User: The target is 1,4-dihydroxy-2-naphthoyl-CoA hydrolase from Actinomycetota.

Target sequence: MLRTAGTLVERMGIELVEAAPERLVATMPVAGNTQPYGLLHGGASVVLAETLGSVGAALHAGPDRVAVGVDVNATHHRAVREGTVTGTAEPLHLGRTTASYQVVVTDEAGRRVCTARITSQLRDAPPR

Starting minibinder: DRNREMLLRASAAILISQAAFRGDTKLEARLKRIYASPDFEEEMERAIRELEEENGGPVVVFQ

Predicted starting complex, target first:
């Protein structure tokens, strides 16, 4: 039976609110995604960023190719204790064989929380 | 509008990729046909509902 990527994204409360190859936006609550001291877990920011980069790469690839994540780089700038963070993805490169997105995660005041680069490789869909 | 269509297209691309990885050629072909359809939004929304009924829960949730 089909079981999709909604498991982790759904558990983390990630909601994709804008999607286009040139720009994607998603939100994620801090609650439920915290490290032991109650701050947003840096890994949660990475999952948000990778989700956005993967969706962008999939849109660029279209129905006849698959996008496979091959690199994630992230730098964490600021702690967040509560509220909602927003990830905004914009392309760095949309090519035939690779797609690369920069994702910036911001807090509710618009302050930069995390900067990430997500790179995917585009491959022809396997015949089986 | 355009945002809703693009969210559905992202869902379709992900589902097509998953079907291809799994070797589910009937679903892959169906979704590719829907992707190319002039009635994409209606057909894709229907396909998602049917898949969710079969799955017993969400398959791809973008809102």

Advisor: All structures and effects on binding here are a model's predictions, not measurements.

User: Binder Ile16, in the first helix, rests against target Pro63. What does I16E do?

Advisor: The mutant is far less likely to bind, by the model, than the starting design, our baseline. It has no reliable placement on the target. A charged carboxylate is probably a poor substitute for a branched hydrocarbon beside proline's ring.

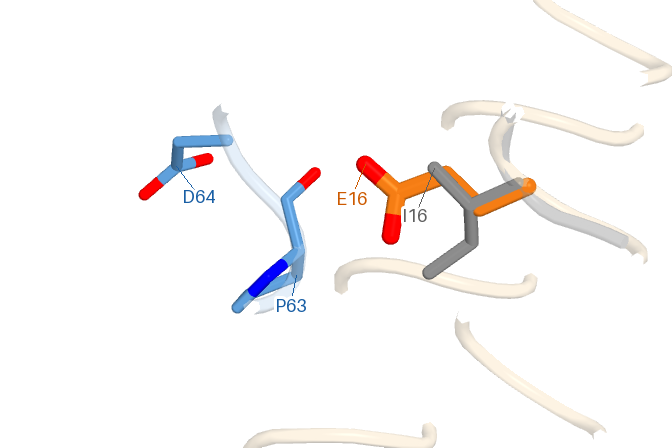
I16E near target Pro63 and Asp64, overlaid on the baseline pose, with the old side chain gray, the new one orange and target residues blue. The close-ups each come from a single predicted structure, whose polar contacts are dashed; the text goes by what most predictions agree on, which may be fewer bonds.

User: Binder Thr25, in the second helix, has no consistent target contact. What about T25D?

Advisor: The predicted chance of binding stays about level, so the baseline stands. Asp25 forms a salt bridge with target Arg128, but pairing with a presumably mobile chain end may be worth little.

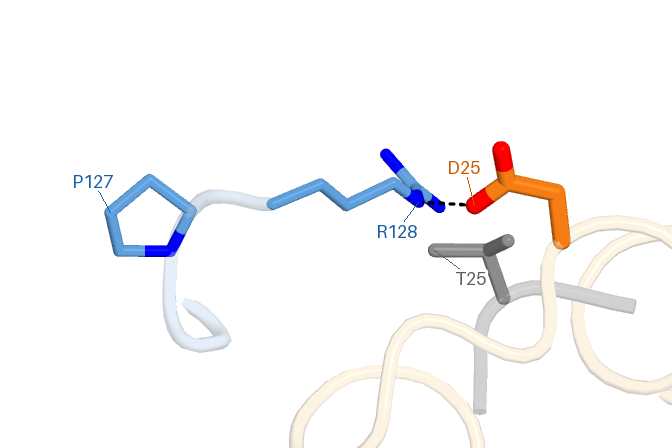
T25D with target Pro127 and Arg128.

User: And A20R? Ala20, in the binder's first helix, only grazes target Arg128.

Advisor: The model finds it about as likely to bind, and Ala20 stays. Arginine hydrogen-bonds to the backbone of target Pro63 and meets Ala125, though ordering such a flexible side chain could offset the gain.

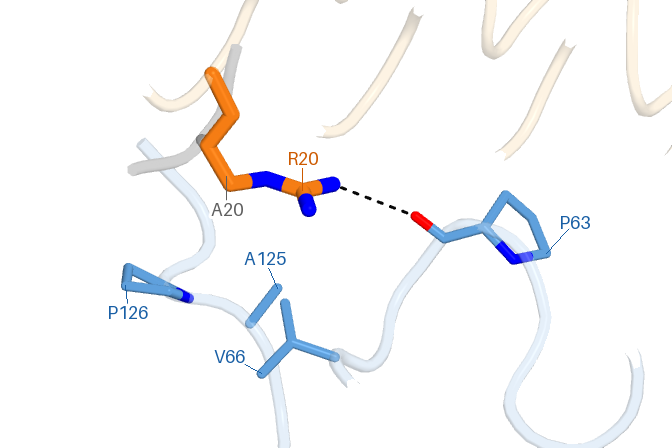
A20R with target Pro63, Val66, Ala125 and Pro126.

User: In the same helix, binder Arg9 just brushes target Leu59. How does R9M fare?

Advisor: Binding becomes far less likely, by the model, which cannot settle on a docked arrangement. Arginine's faint contact doesn't explain so large a drop.

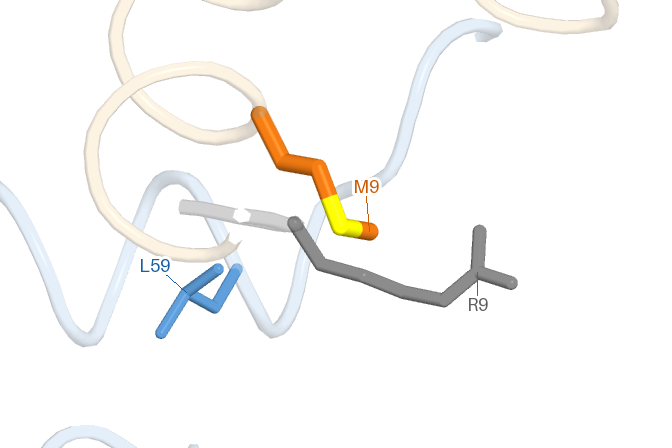
R9M with target Leu59.

User: Binder Leu7, also in that helix, lies against target Leu16 and Ala19. What happens with L7F?

Advisor: The modelled likelihood of binding hardly moves, so it isn't adopted. Phe7 keeps those partners and reaches target Leu2, but the pose shifts and binder Met6 loses target Pro21. The changes may cancel.

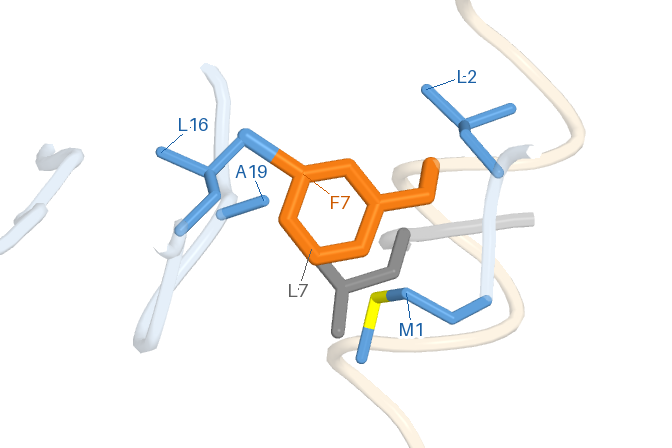
L7F with target Met1, Leu2, Leu16 and Ala19.

User: Lys32, in the binder's second helix, touches target Pro63 and forms a salt bridge with Asp64. What about K32Y?

Advisor: This mutant is predicted to be much less likely to bind, and its position is uncertain. Tyrosine cannot supply the positive charge facing Asp64, a plausible cause.

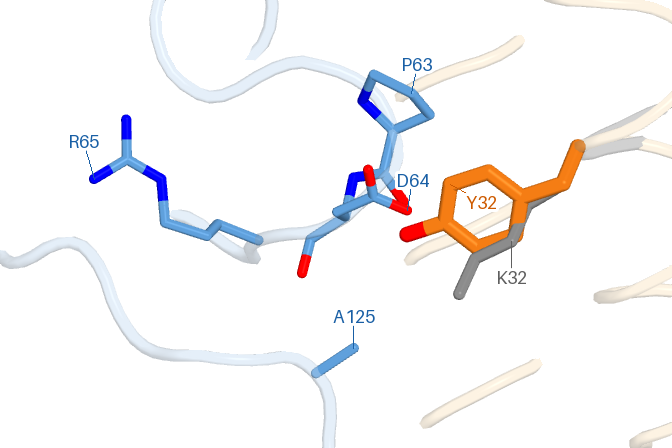
K32Y overlaid on the baseline pose, with target Pro63, Asp64, Arg65 and Ala125.

User: Back in the first helix, binder Ser17 contacts target Val66. Does S17T matter?

Advisor: Not appreciably for the predicted odds of binding, and serine remains. Threonine meets the same valine, so its extra methyl seems tolerated without adding much.

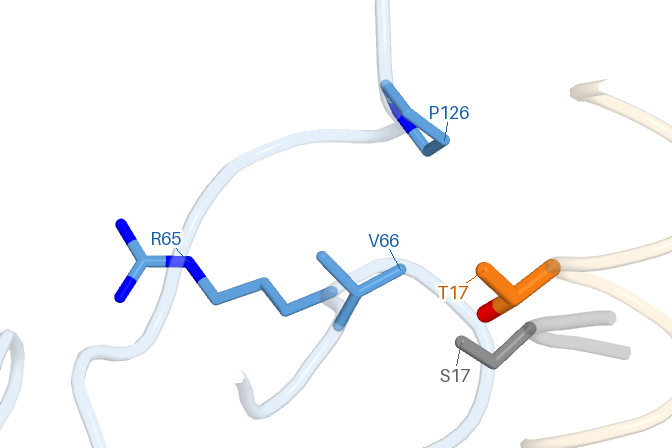
S17T with target Arg65, Val66 and Pro126.

User: What if R9V replaces the binder arginine that skims target Leu59?

Advisor: By the model, it is far less likely to bind, with no trustworthy pose. Since both methionine and valine fare badly, arginine's charge or its role within the binder may matter, though the contacts leave this open.

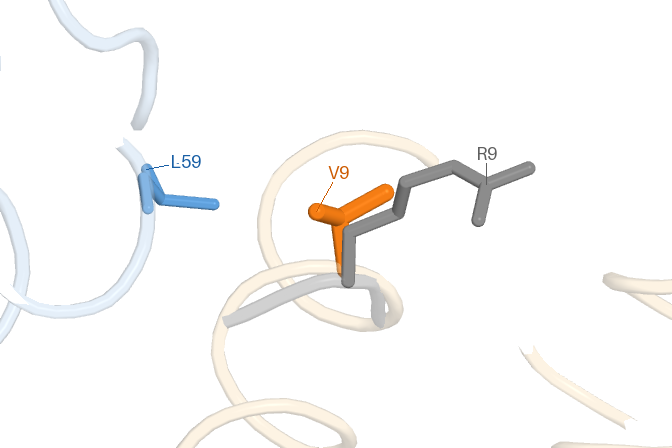
R9V overlaid on the baseline pose, with target Leu59.

User: Met6, in the binder's first helix, nestles against target Ala19, Pro21 and Leu59. How about M6F?

Advisor: It is roughly as likely to bind as the baseline, by the model, so Met6 stays. Phenylalanine keeps those contacts and adds target Ala20. The pose shifts, with binder Ile14 replacing Ala13 against target Ala58. This nonpolar patch apparently accepts either side chain.

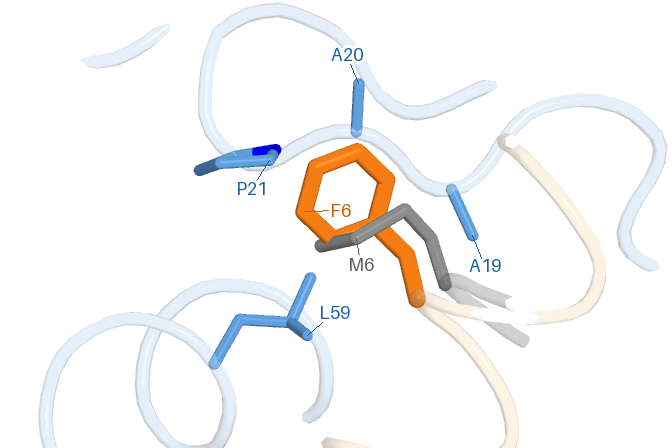
M6F with target Ala19, Ala20, Pro21 and Leu59.

User: Returning to binder Ile16 beside target Pro63, what does I16M give?

Advisor: A mutant less likely to bind, by the model, although the drop is smaller than with glutamate. No dependable pose emerges. Nonpolar character alone seems insufficient, so isoleucine's branched shape may count too.

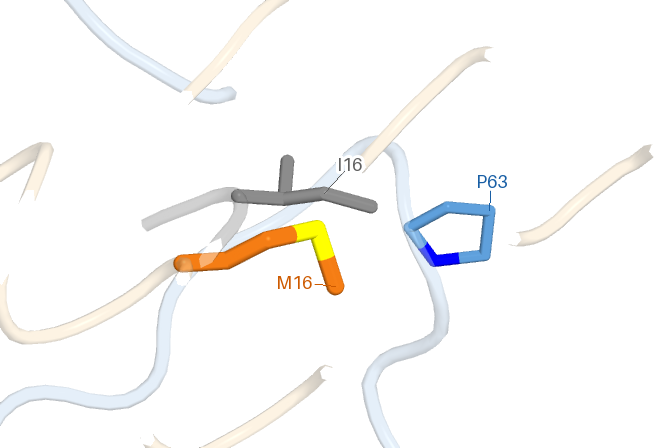
I16M with target Pro63.

User: Tyr35, in the binder's second helix, also leans on target Pro63. And Y35E?

Advisor: The predicted chance of binding falls steeply, and the docking becomes unreliable. Aromatic rings stack well on proline, and glutamate probably forfeits that while bringing negative charge toward the loop carrying target Asp64.

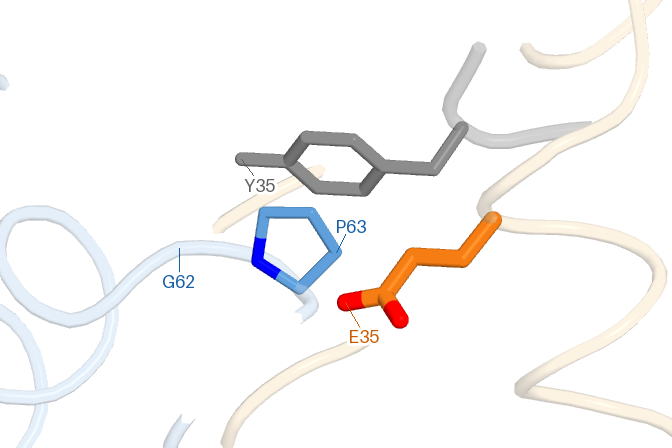
Y35E with target Gly62 and Pro63.

User: What about K32T, at the binder lysine touching target Pro63 and Asp64?

Advisor: The model makes binding far less likely and offers no convincing placement. Small threonine and bulky tyrosine both do badly, suggesting that lysine's reach and charge are what suit this loop.

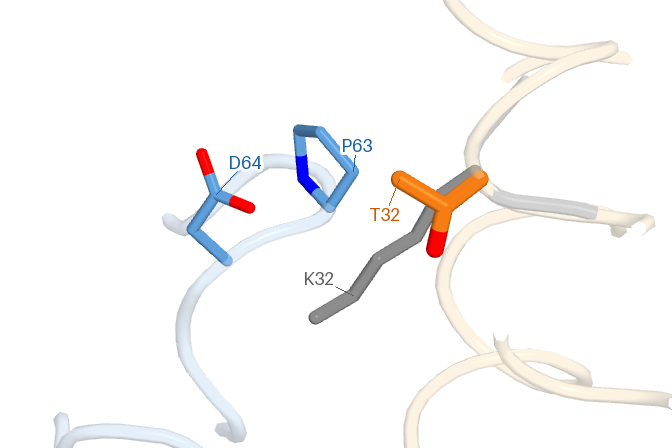
K32T overlaid on the baseline pose, with target Pro63 and Asp64.

User: How does L7W do, where binder Leu7 meets target Leu16 and Ala19?

Advisor: It is less likely to bind, by the model, and cannot be positioned with confidence. Tryptophan may be too broad for a spot that accommodates phenylalanine only with a shift.

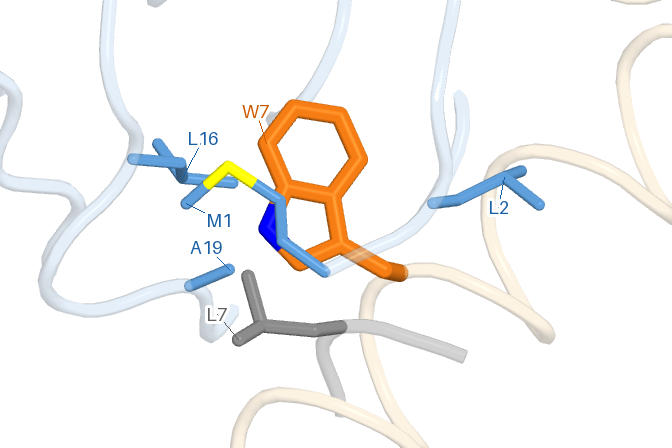
L7W with target Met1, Leu2, Leu16 and Ala19.

User: And L7K, at that same contact with target Leu16 and Ala19?

Advisor: This mutant is far more likely to bind, by the model, and becomes the baseline. Lys7 lies along target Leu16 and Val17 and hydrogen-bonds to Leu16's backbone. Its slender chain probably preserves nonpolar contact while its amine satisfies the strand's edge, which leucine and phenylalanine cannot do.

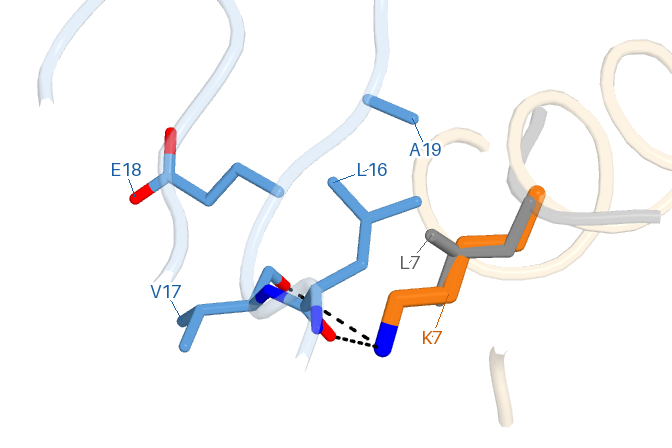
L7K with target Leu16, Val17, Glu18 and Ala19.

User: Ala13, in the binder's first helix, touches target Ala58. What does A13L do?

Advisor: Binding is predicted to be more likely, so this replacement joins L7K in the baseline. Leu13 spans target Ala58, Leu59, Gly62 and Pro63, probably filling space where the target helix ends. That appears to outweigh binder Ala10 losing target Leu59 and binder Ile16 losing target Pro63.

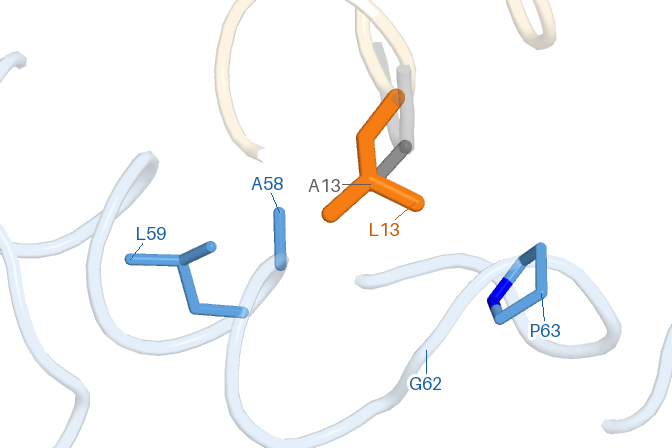
A13L with target Ala58, Leu59, Gly62 and Pro63.

User: Early in that helix, binder Asn3 hydrogen-bonds to the backbone of target Val17 and Ala19 and touches Glu18. What about N3H?

Advisor: The model rates it less likely to bind, so Asn3 is retained. Histidine still touches Glu18 but loses the hydrogen bonds. Asparagine's amide, both donor and acceptor, presumably matches the strand's backbone better.

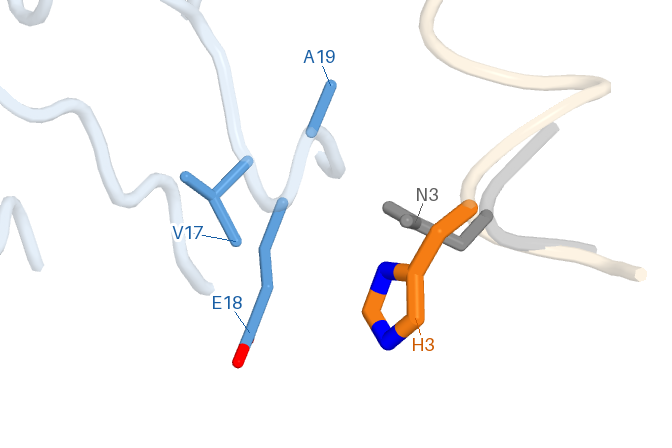
N3H with target Val17, Glu18 and Ala19.

User: Val61, in the binder's tail, sits against target Val9. How does V61P compare?

Advisor: The computed likelihood of binding is essentially unchanged, and valine stays. Proline keeps the contact, so either compact nonpolar residue seems adequate.

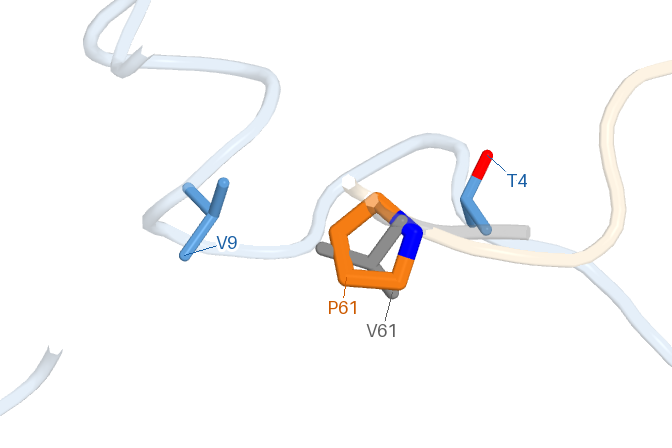
V61P with target Thr4 and Val9.

User: Asp39, in a binder loop, makes no lasting target contact. What does D39S do?

Advisor: It leaves the mutant about as likely to bind, by the model, and isn't kept. Serine doesn't engage the target either, which probably explains the indifference.

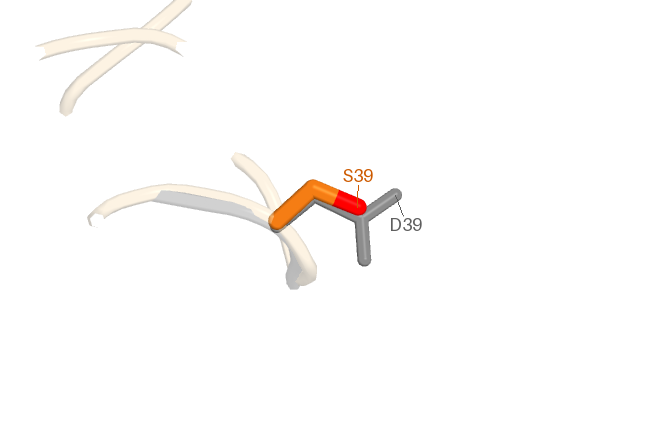
D39S, with no target residue close enough to draw.

User: Which design comes out best overall?

Advisor: The one carrying L7K and A13L. It is far more likely to bind than the starting design, by the model, and its interface is confidently predicted.

Its sequence is: DRNREMKLRASALILISQAAFRGDTKLEARLKRIYASPDFEEEMERAIRELEEENGGPVVVFQ

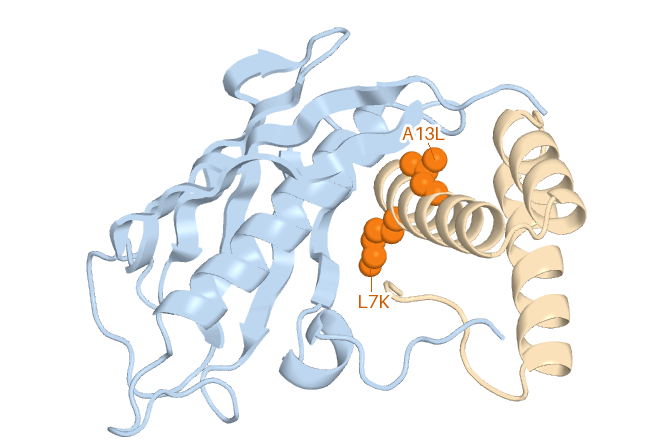
The final complex, with the target pale blue, the binder pale orange and side chains differing from the start as orange spheres.

User: So what does this target want from a binder?

Advisor: Along the target strand from Leu16 to Ala19, the predictions favor side chains that hydrogen-bond to backbone: asparagine at binder position 3 and lysine at 7. Beside it, the patch around target Pro21 and Leu59 takes methionine or phenylalanine at binder position 6. The helix end at target Ala58 suits leucine at binder position 13, and the Pro63 and Asp64 loop suits lysine at 32 and an aromatic tyrosine at 35.

In the final model, binder Arg2 also pairs with target Glu22, binder Phe62 rests on target Val9, Leu16, Thr51 and Val55, and several binder residues gather around target Leu2, though no mutant tests these contacts directly.

The predictions argue against glutamate beside target Pro63, tryptophan at binder position 7, histidine at 3 and removing Lys32's charge. They also favor keeping binder Arg9 and Ile16, both sensitive in the starting design, although Ile16 no longer touches Pro63 in the final one. Extra polar contacts from binder positions 20 and 25 bring no clear predicted benefit.